The target was a DUF4625 domain-containing protein from Fluviicola, possibly a single domain of it.

Target sequence: MNKMVRKIGFMSVIAVLLVMGSCKKKDPSILKVFVRSANNELVNNAKVILIADVDSEPATPAYVDTVQSNSSGFATFDMQEFFDLLGKKETTGYFDVLVKKDTSEGSGYIRCRAHITNVITINLN

Starting nanobody, numbered sequentially along the chain: EVQLVESGGGLVQPGGSLRLSCAASGVTFRANEMGWFRQAPGKGREFVATHLRVDDFGRTNYADSVKGRFTISRDNAGNSVYLQMNSLRAEDTAVYYCLFRRLRTPSRTESGDYWGQGTQVTVSS

Here is the predicted structure of the unmutated complex.
Amino acid sequence: MNKMVRKIGFMSVIAVLLVMGSCKKKDPSILKVFVRSANNELVNNAKVILIADVDSEPATPAYVDTVQSNSSGFATFDMQEFFDLLGKKETTGYFDVLVKKDTSEGSGYIRCRAHITNVITINLN
Amino acid sequence: EVQLVESGGGLVQPGGSLRLSCAASGVTFRANEMGWFRQAPGKGREFVATHLRVDDFGRTNYADSVKGRFTISRDNAGNSVYLQMNSLRAEDTAVYYCLFRRLRTPSRTESGDYWGQGTQVTVSS
Repeated sequence: MNKMVRKIGFMSVIAVLLVMGSCKKKDPSILKVFVRSANNELVNNAKVILIADVDSEPATPAYVDTVQSNSSGFATFDMQEFFDLLGKKETTGYFDVLVKKDTSEGSGYIRCRAHITNVITINLN
Repeated sequence: EVQLVESGGGLVQPGGSLRLSCAASGVTFRANEMGWFRQAPGKGREFVATHLRVDDFGRTNYADSVKGRFTISRDNAGNSVYLQMNSLRAEDTAVYYCLFRRLRTPSRTESGDYWGQGTQVTVSS
């Protein structure tokens, strides 16, 4: 009884591991925005706005998202929803990044690619 | 259903001024772009100016051909957009269409463009 139960359990574990291993192919699509003050210090709770550049070449489908920076001085955007809009053949989007904290502002522009962590730093004035 | 009411078109001499107005009704969205496109006879619809609104952020964008001559603004409620057109030229003659663009967000509202019926602007001696 114990030998047969161990054999069945072993086969089940192998089959589950093989299936799980074949399902993971792609890294997440992420944009990380670092926010720095004029003195190059970390900025917490800055409002970060991501805006697709619909006039880019190739055009980026209209999209907006807003995230606040954290205590480590960055905001993270999950780009999966945006890249789902593009379908399978397009893997790039172009975005304006706007940041505001109290009366300070900053902006930047980035080409985001699917399935990587895209990174930009925005300095506030 | 967004409805747009345009006004302010007319006939004006070169170097003159006009002010276009467009009021949106039916829906209000936290992230939208309102503005103006124009179409001369036999030509495609051409971008003129837009005002992006995301909560308390606002940003304007202008076609190169109108920078310094046209000014877009939005009322405090954000449901109306205005185009002040100064130093008008014959090449500005067109039907001007108001655009309301609902932007996609992670909250999953479909994007969509809503157009006014157009107002004629004619710049002629």

Every structure and binding outcome here was computed, and nothing was measured.

Trial 1 made the change R101→V in CDR3 of the starting design, which served as the first reference. That design could not be placed reliably on the target, so R101 had no known partners. The variant ranked lower and was not kept. Its placement was also uncertain, leaving no contacts to explain the result.

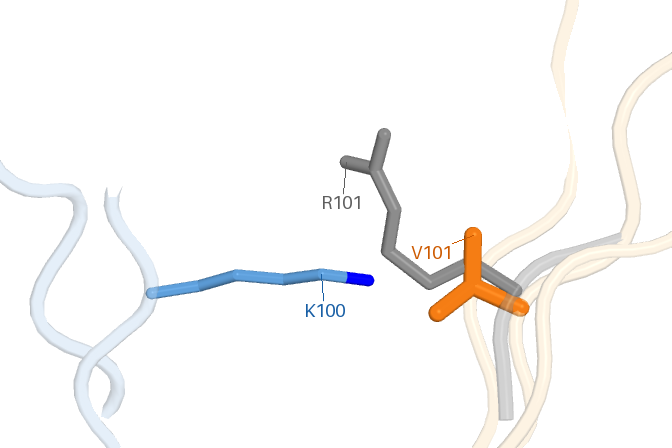
R101→V near target K100, with the old binder laid onto the new pose, the old side chain in gray, the new one in orange and target residues in blue. Throughout, dashed lines are the polar contacts of just the one model drawn; a bond that most other predictions lack is treated as absent in the text.

Trial 2 combined A31→P in CDR1, D55→G in CDR2, and R108→S and S111→G in CDR3, none at a position with established contacts. Together they were predicted to be neutral, and the reference stayed. The binder still lacked a defined binding mode.

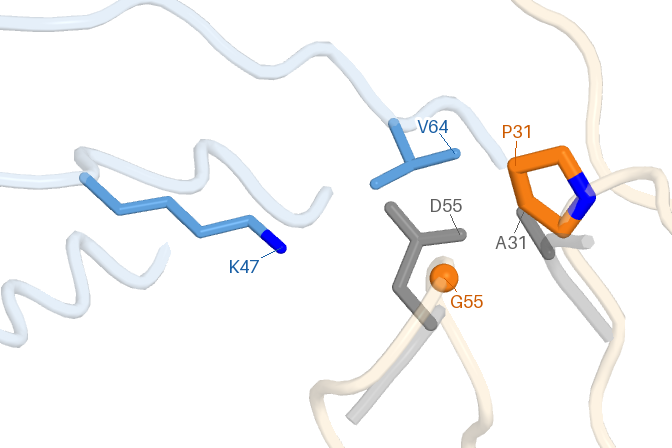
A31→P and D55→G, with target K47 and V64.

Trial 3 tested R108→A alone, again with no known partner for the arginine. The rank was essentially unchanged, and the change was dropped. Removing this long, charged side chain left the pose unresolved.

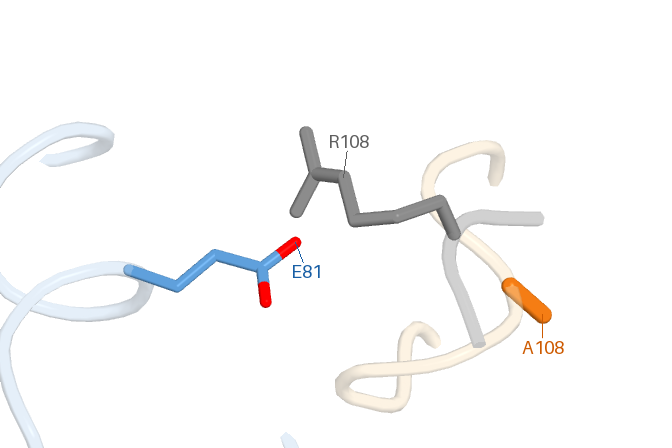
R108→A, with target E81.

Trial 4 introduced L103→Y in CDR3, where the leucine had no assignable contacts. The variant was far superior by the score and became the reference. A credible pose emerged, with Y103 lying against target V54 and A62, both in loops, and the strand residues Y63 and V64. The broad aromatic ring probably covered this largely nonpolar patch better than leucine could, anchoring the binder.

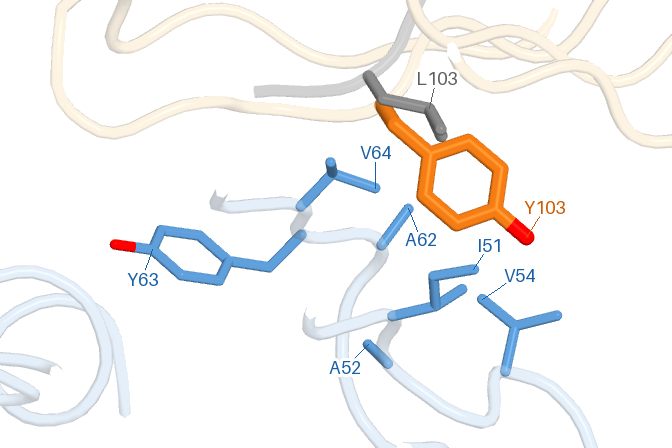
L103→Y, with target I51, A52, V54, A62, Y63 and V64.

Trial 5 returned to A31→P, this time alone. The CDR1 alanine now rested against target V64. The change was predicted to be beneficial and was carried forward. P31 touched the same valine, so the gain involved no new partner. Proline may have fitted more snugly or stiffened the loop, benefits that might have needed the anchored pose missing in trial 2.

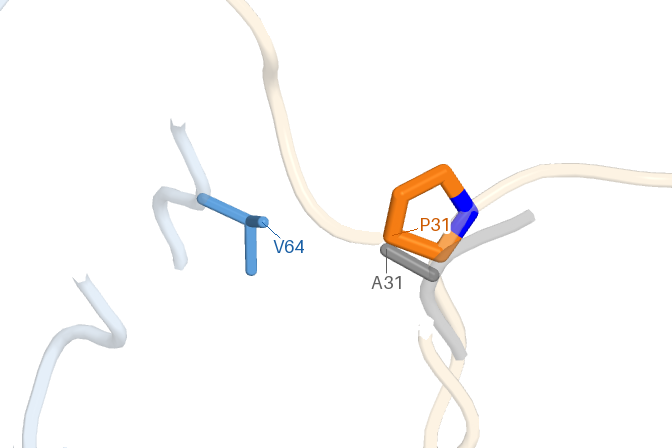
A31→P, with target V64.

Trial 6 combined E33→D in CDR1, L52→T and D56→T in CDR2, and Y103→K in CDR3. In the reference, E33 grazed target V54, L52 lay against target I51, D56 formed a salt bridge with target K47, and Y103 covered target V54, A62, Y63 and V64. The variant ranked far lower and was discarded. It could no longer be positioned with confidence. Losing the aromatic anchor was a plausible cause, but the set also removed a nonpolar side chain and a paired charge, so no single change could be blamed.

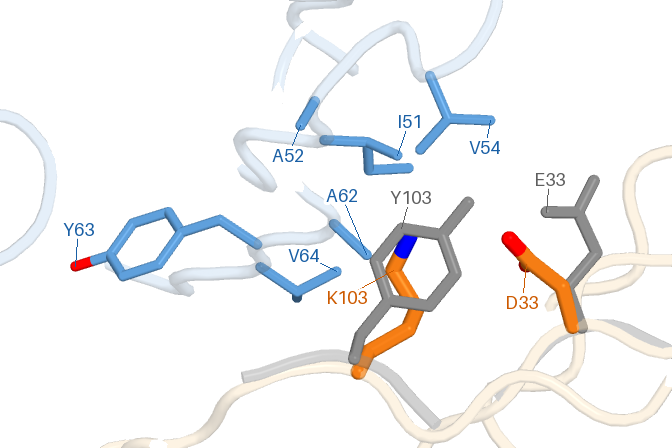
Y103→K and E33→D, with the variant laid onto the earlier pose beside target I51, A52, V54, A62, Y63 and V64.

Trial 7 made V54→M in the binder's CDR2, where the valine contacted target V64. This was predicted to impair binding, and the reference was retained. M54 still met target V64, but the pose shifted. The longer, more flexible side chain gained no partners and may have disturbed the fit.

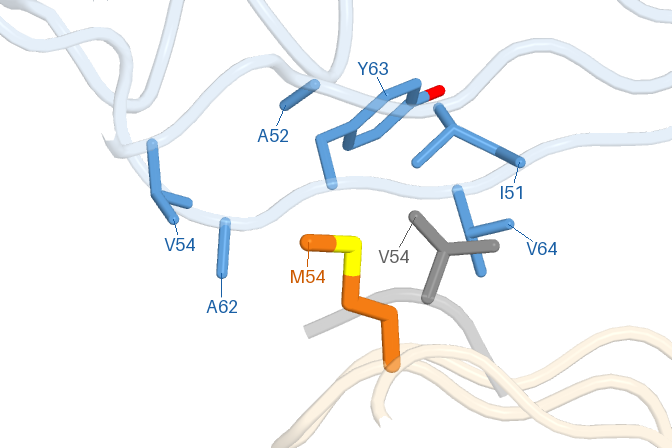
Binder V54→M, with the old binder laid onto the new pose beside target I51, A52, V54, A62, Y63 and V64.

Trial 8 combined F29→Y and R30→S in CDR1, V54→Y in CDR2 and R108→S in CDR3. Of the original residues, only binder V54 made a consistent contact, with target V64. The combination ranked higher and became the reference. Y54 lay across target I49, V64 and D65 and hydrogen-bonded to target T66, including its backbone. Binder F57 and R59 also gained contact with target I51, while Y29, S30 and S108 made no lasting contacts. Tyrosine, which offers both a flat ring and a hydroxyl, was the likeliest contributor, although it was not tested alone.

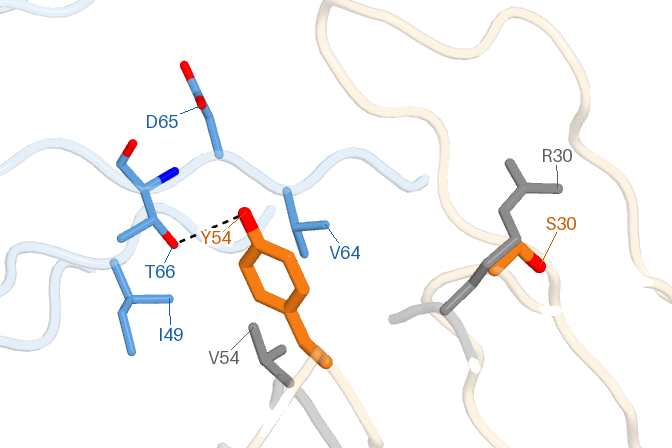
Binder V54→Y and R30→S, with target I49, V64, D65 and T66.

Trial 9 tested Y103→E, replacing the ring that sat on target V54, A62, Y63 and V64. The change was predicted to be strongly deleterious and was rejected. No reliable pose remained. Glutamate is costly to bury and offers little nonpolar surface. Of leucine, lysine, glutamate and tyrosine at this position, only tyrosine came with a defined complex, suggesting that the patch favored an aromatic ring.

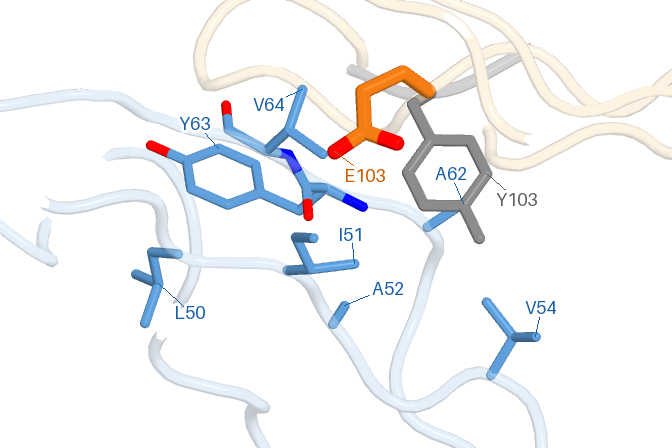
Y103→E, with the variant laid onto the earlier pose beside target L50, I51, A52, V54, A62, Y63 and V64.

Trial 10 made T109→R at a CDR3 position that had no persistent contact with the target. It was predicted to be harmless but no more helpful than threonine, and was not adopted. R109 reached a target helix, forming a salt bridge with E81 and touching L85. An exposed ion pair may barely repay the cost of shedding water and immobilizing a long side chain.

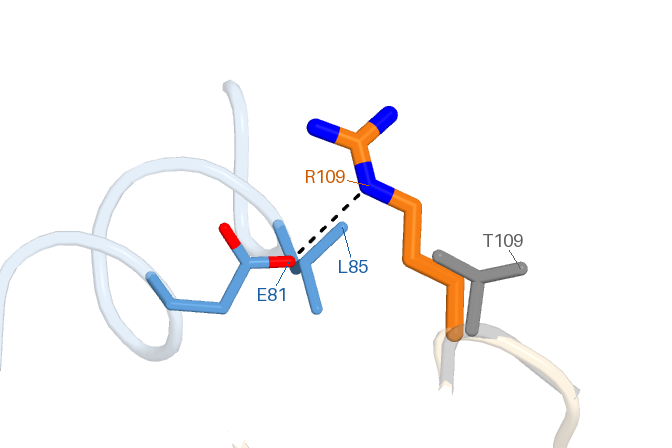
T109→R, with target E81 and L85.

Trial 11 examined R104→Q in CDR3. The arginine's backbone was hydrogen-bonded to the backbone of target A62 and V64, and the residue also touched target L85. The variant ranked about level with the reference, which stayed in place. Q104 preserved these interactions and added contact with target Y63. This position apparently worked mainly through its backbone and did not need a positive charge.

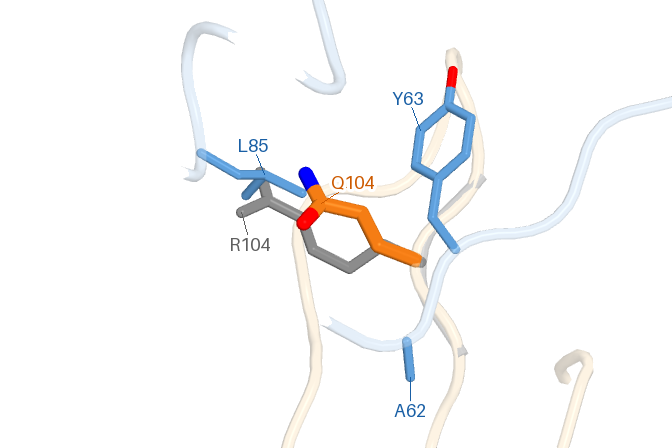
R104→Q, with target A62, Y63 and L85.

Trial 12 made R59→K in CDR2, where the arginine lay against target I51 and formed a salt bridge with target D96. By the score the variant was far inferior, and R59 was retained. Lysine kept the salt bridge but lost the contact with I51. Charge alone therefore seemed insufficient. Arginine's longer reach and flat guanidinium group probably let it engage the acid and the nonpolar strand surface at once.

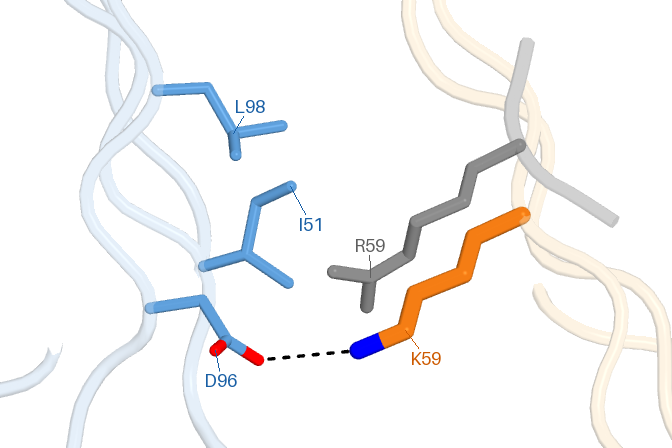
R59→K, with target I51, D96 and L98.

Trial 13 combined Y54→M and F57→V in CDR2 with R104→I and T105→W in CDR3. Y54 had engaged target I49, V64, D65 and T66, and F57 had covered target I49, I51 and L98. R104 had paired with the target backbone and touched L85, while T105 only brushed target Y63 and V64. The set was predicted to be very harmful and was not kept. M54 still met target I49 and V64 but lost D65 and the hydrogen bonds to T66, and V57 reached only I49. I104 preserved the arginine's contacts and added target Y63, and W105 lay against target V64. The contacts pointed to the loss of the CDR2 aromatic rings, but the individual effects could not be separated.

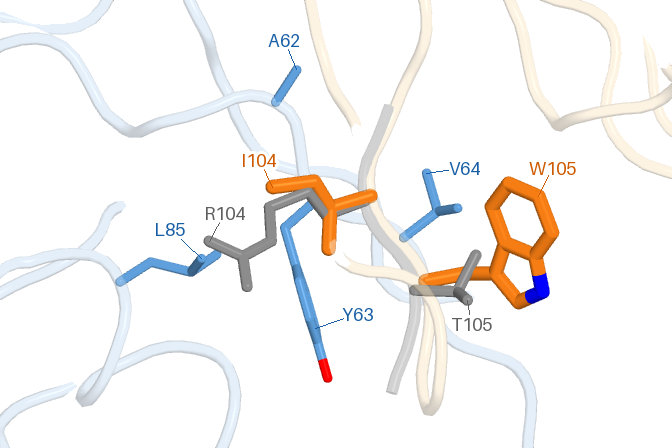
R104→I and T105→W, with target A62, Y63, V64 and L85.

Trial 14 tested Y54→R alone, replacing the tyrosine that spanned target I49, V64 and D65 and hydrogen-bonded to T66. The variant ranked far below the reference and was set aside. R54 retained contact with target V64 and D65 and a hydrogen bond to T66, but lost I49 and the bond to the T66 backbone. The site appeared to favor a rigid ring with a well-placed polar tip, which neither arginine, methionine nor valine supplied.

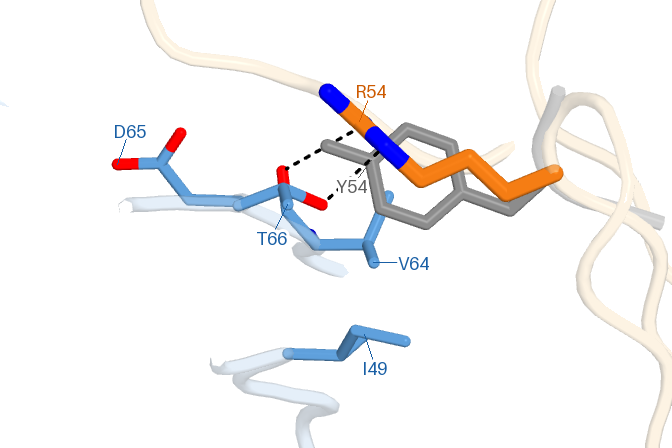
Binder Y54→R, with target I49, V64, D65 and T66.

Trial 15 made P106→L in CDR3, where the proline rested on target Y63 and D65. The change was predicted to impair binding and was rejected. L106 kept only D65, although binder R104 gained contact with target Y63. Proline probably both fitted against that tyrosine and held the loop in a suitable shape.

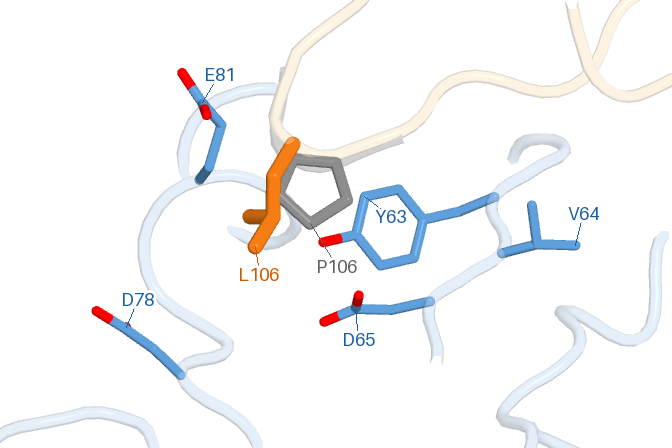
P106→L, with target Y63, V64, D65, D78 and E81.

The best design overall was that of trial 8, which carried F29→Y, R30→S, A31→P, V54→Y, L103→Y and R108→S. It ranked far above the starting design, and its interface was predicted with confidence.

Final sequence: EVQLVESGGGLVQPGGSLRLSCAASGVTYSPNEMGWFRQAPGKGREFVATHLRYDDFGRTNYADSVKGRFTISRDNAGNSVYLQMNSLRAEDTAVYYCLFRRYRTPSSTESGDYWGQGTQVTVSS

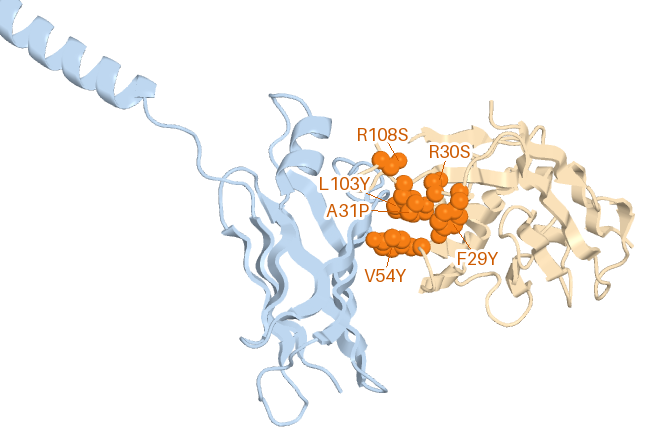
The final complex, with the target in pale blue, the binder in pale orange and side chains that differ from the start as orange spheres.

Overall, the predictions favored aromatic coverage of the target's nonpolar strand surface and adjoining loops. The clearest preferences were for binder Y103 over target V54, A62, Y63 and V64, and binder Y54 over target I49 and V64 with hydrogen bonds to T66. Arginine was preferred at binder position 59, where it met both target I51 and D96, and proline at 31 and 106, against target V64 and Y63 respectively. Binder position 104 supplied backbone pairing with target A62 and V64 and accepted either arginine or glutamine.

Binder L52 on target I51, F57 on target I49, I51 and L98, and D56 paired with target K47 completed the CDR2 surface, though none was tested alone. Binder R101 lay against target V54 and A62, and valine there had ranked lower in the starting design. The predictions argued against charged or flexible replacements for the tyrosines at 54 and 103, lysine at 59 and leucine at 106, and they gave no reward for an added salt bridge to target E81.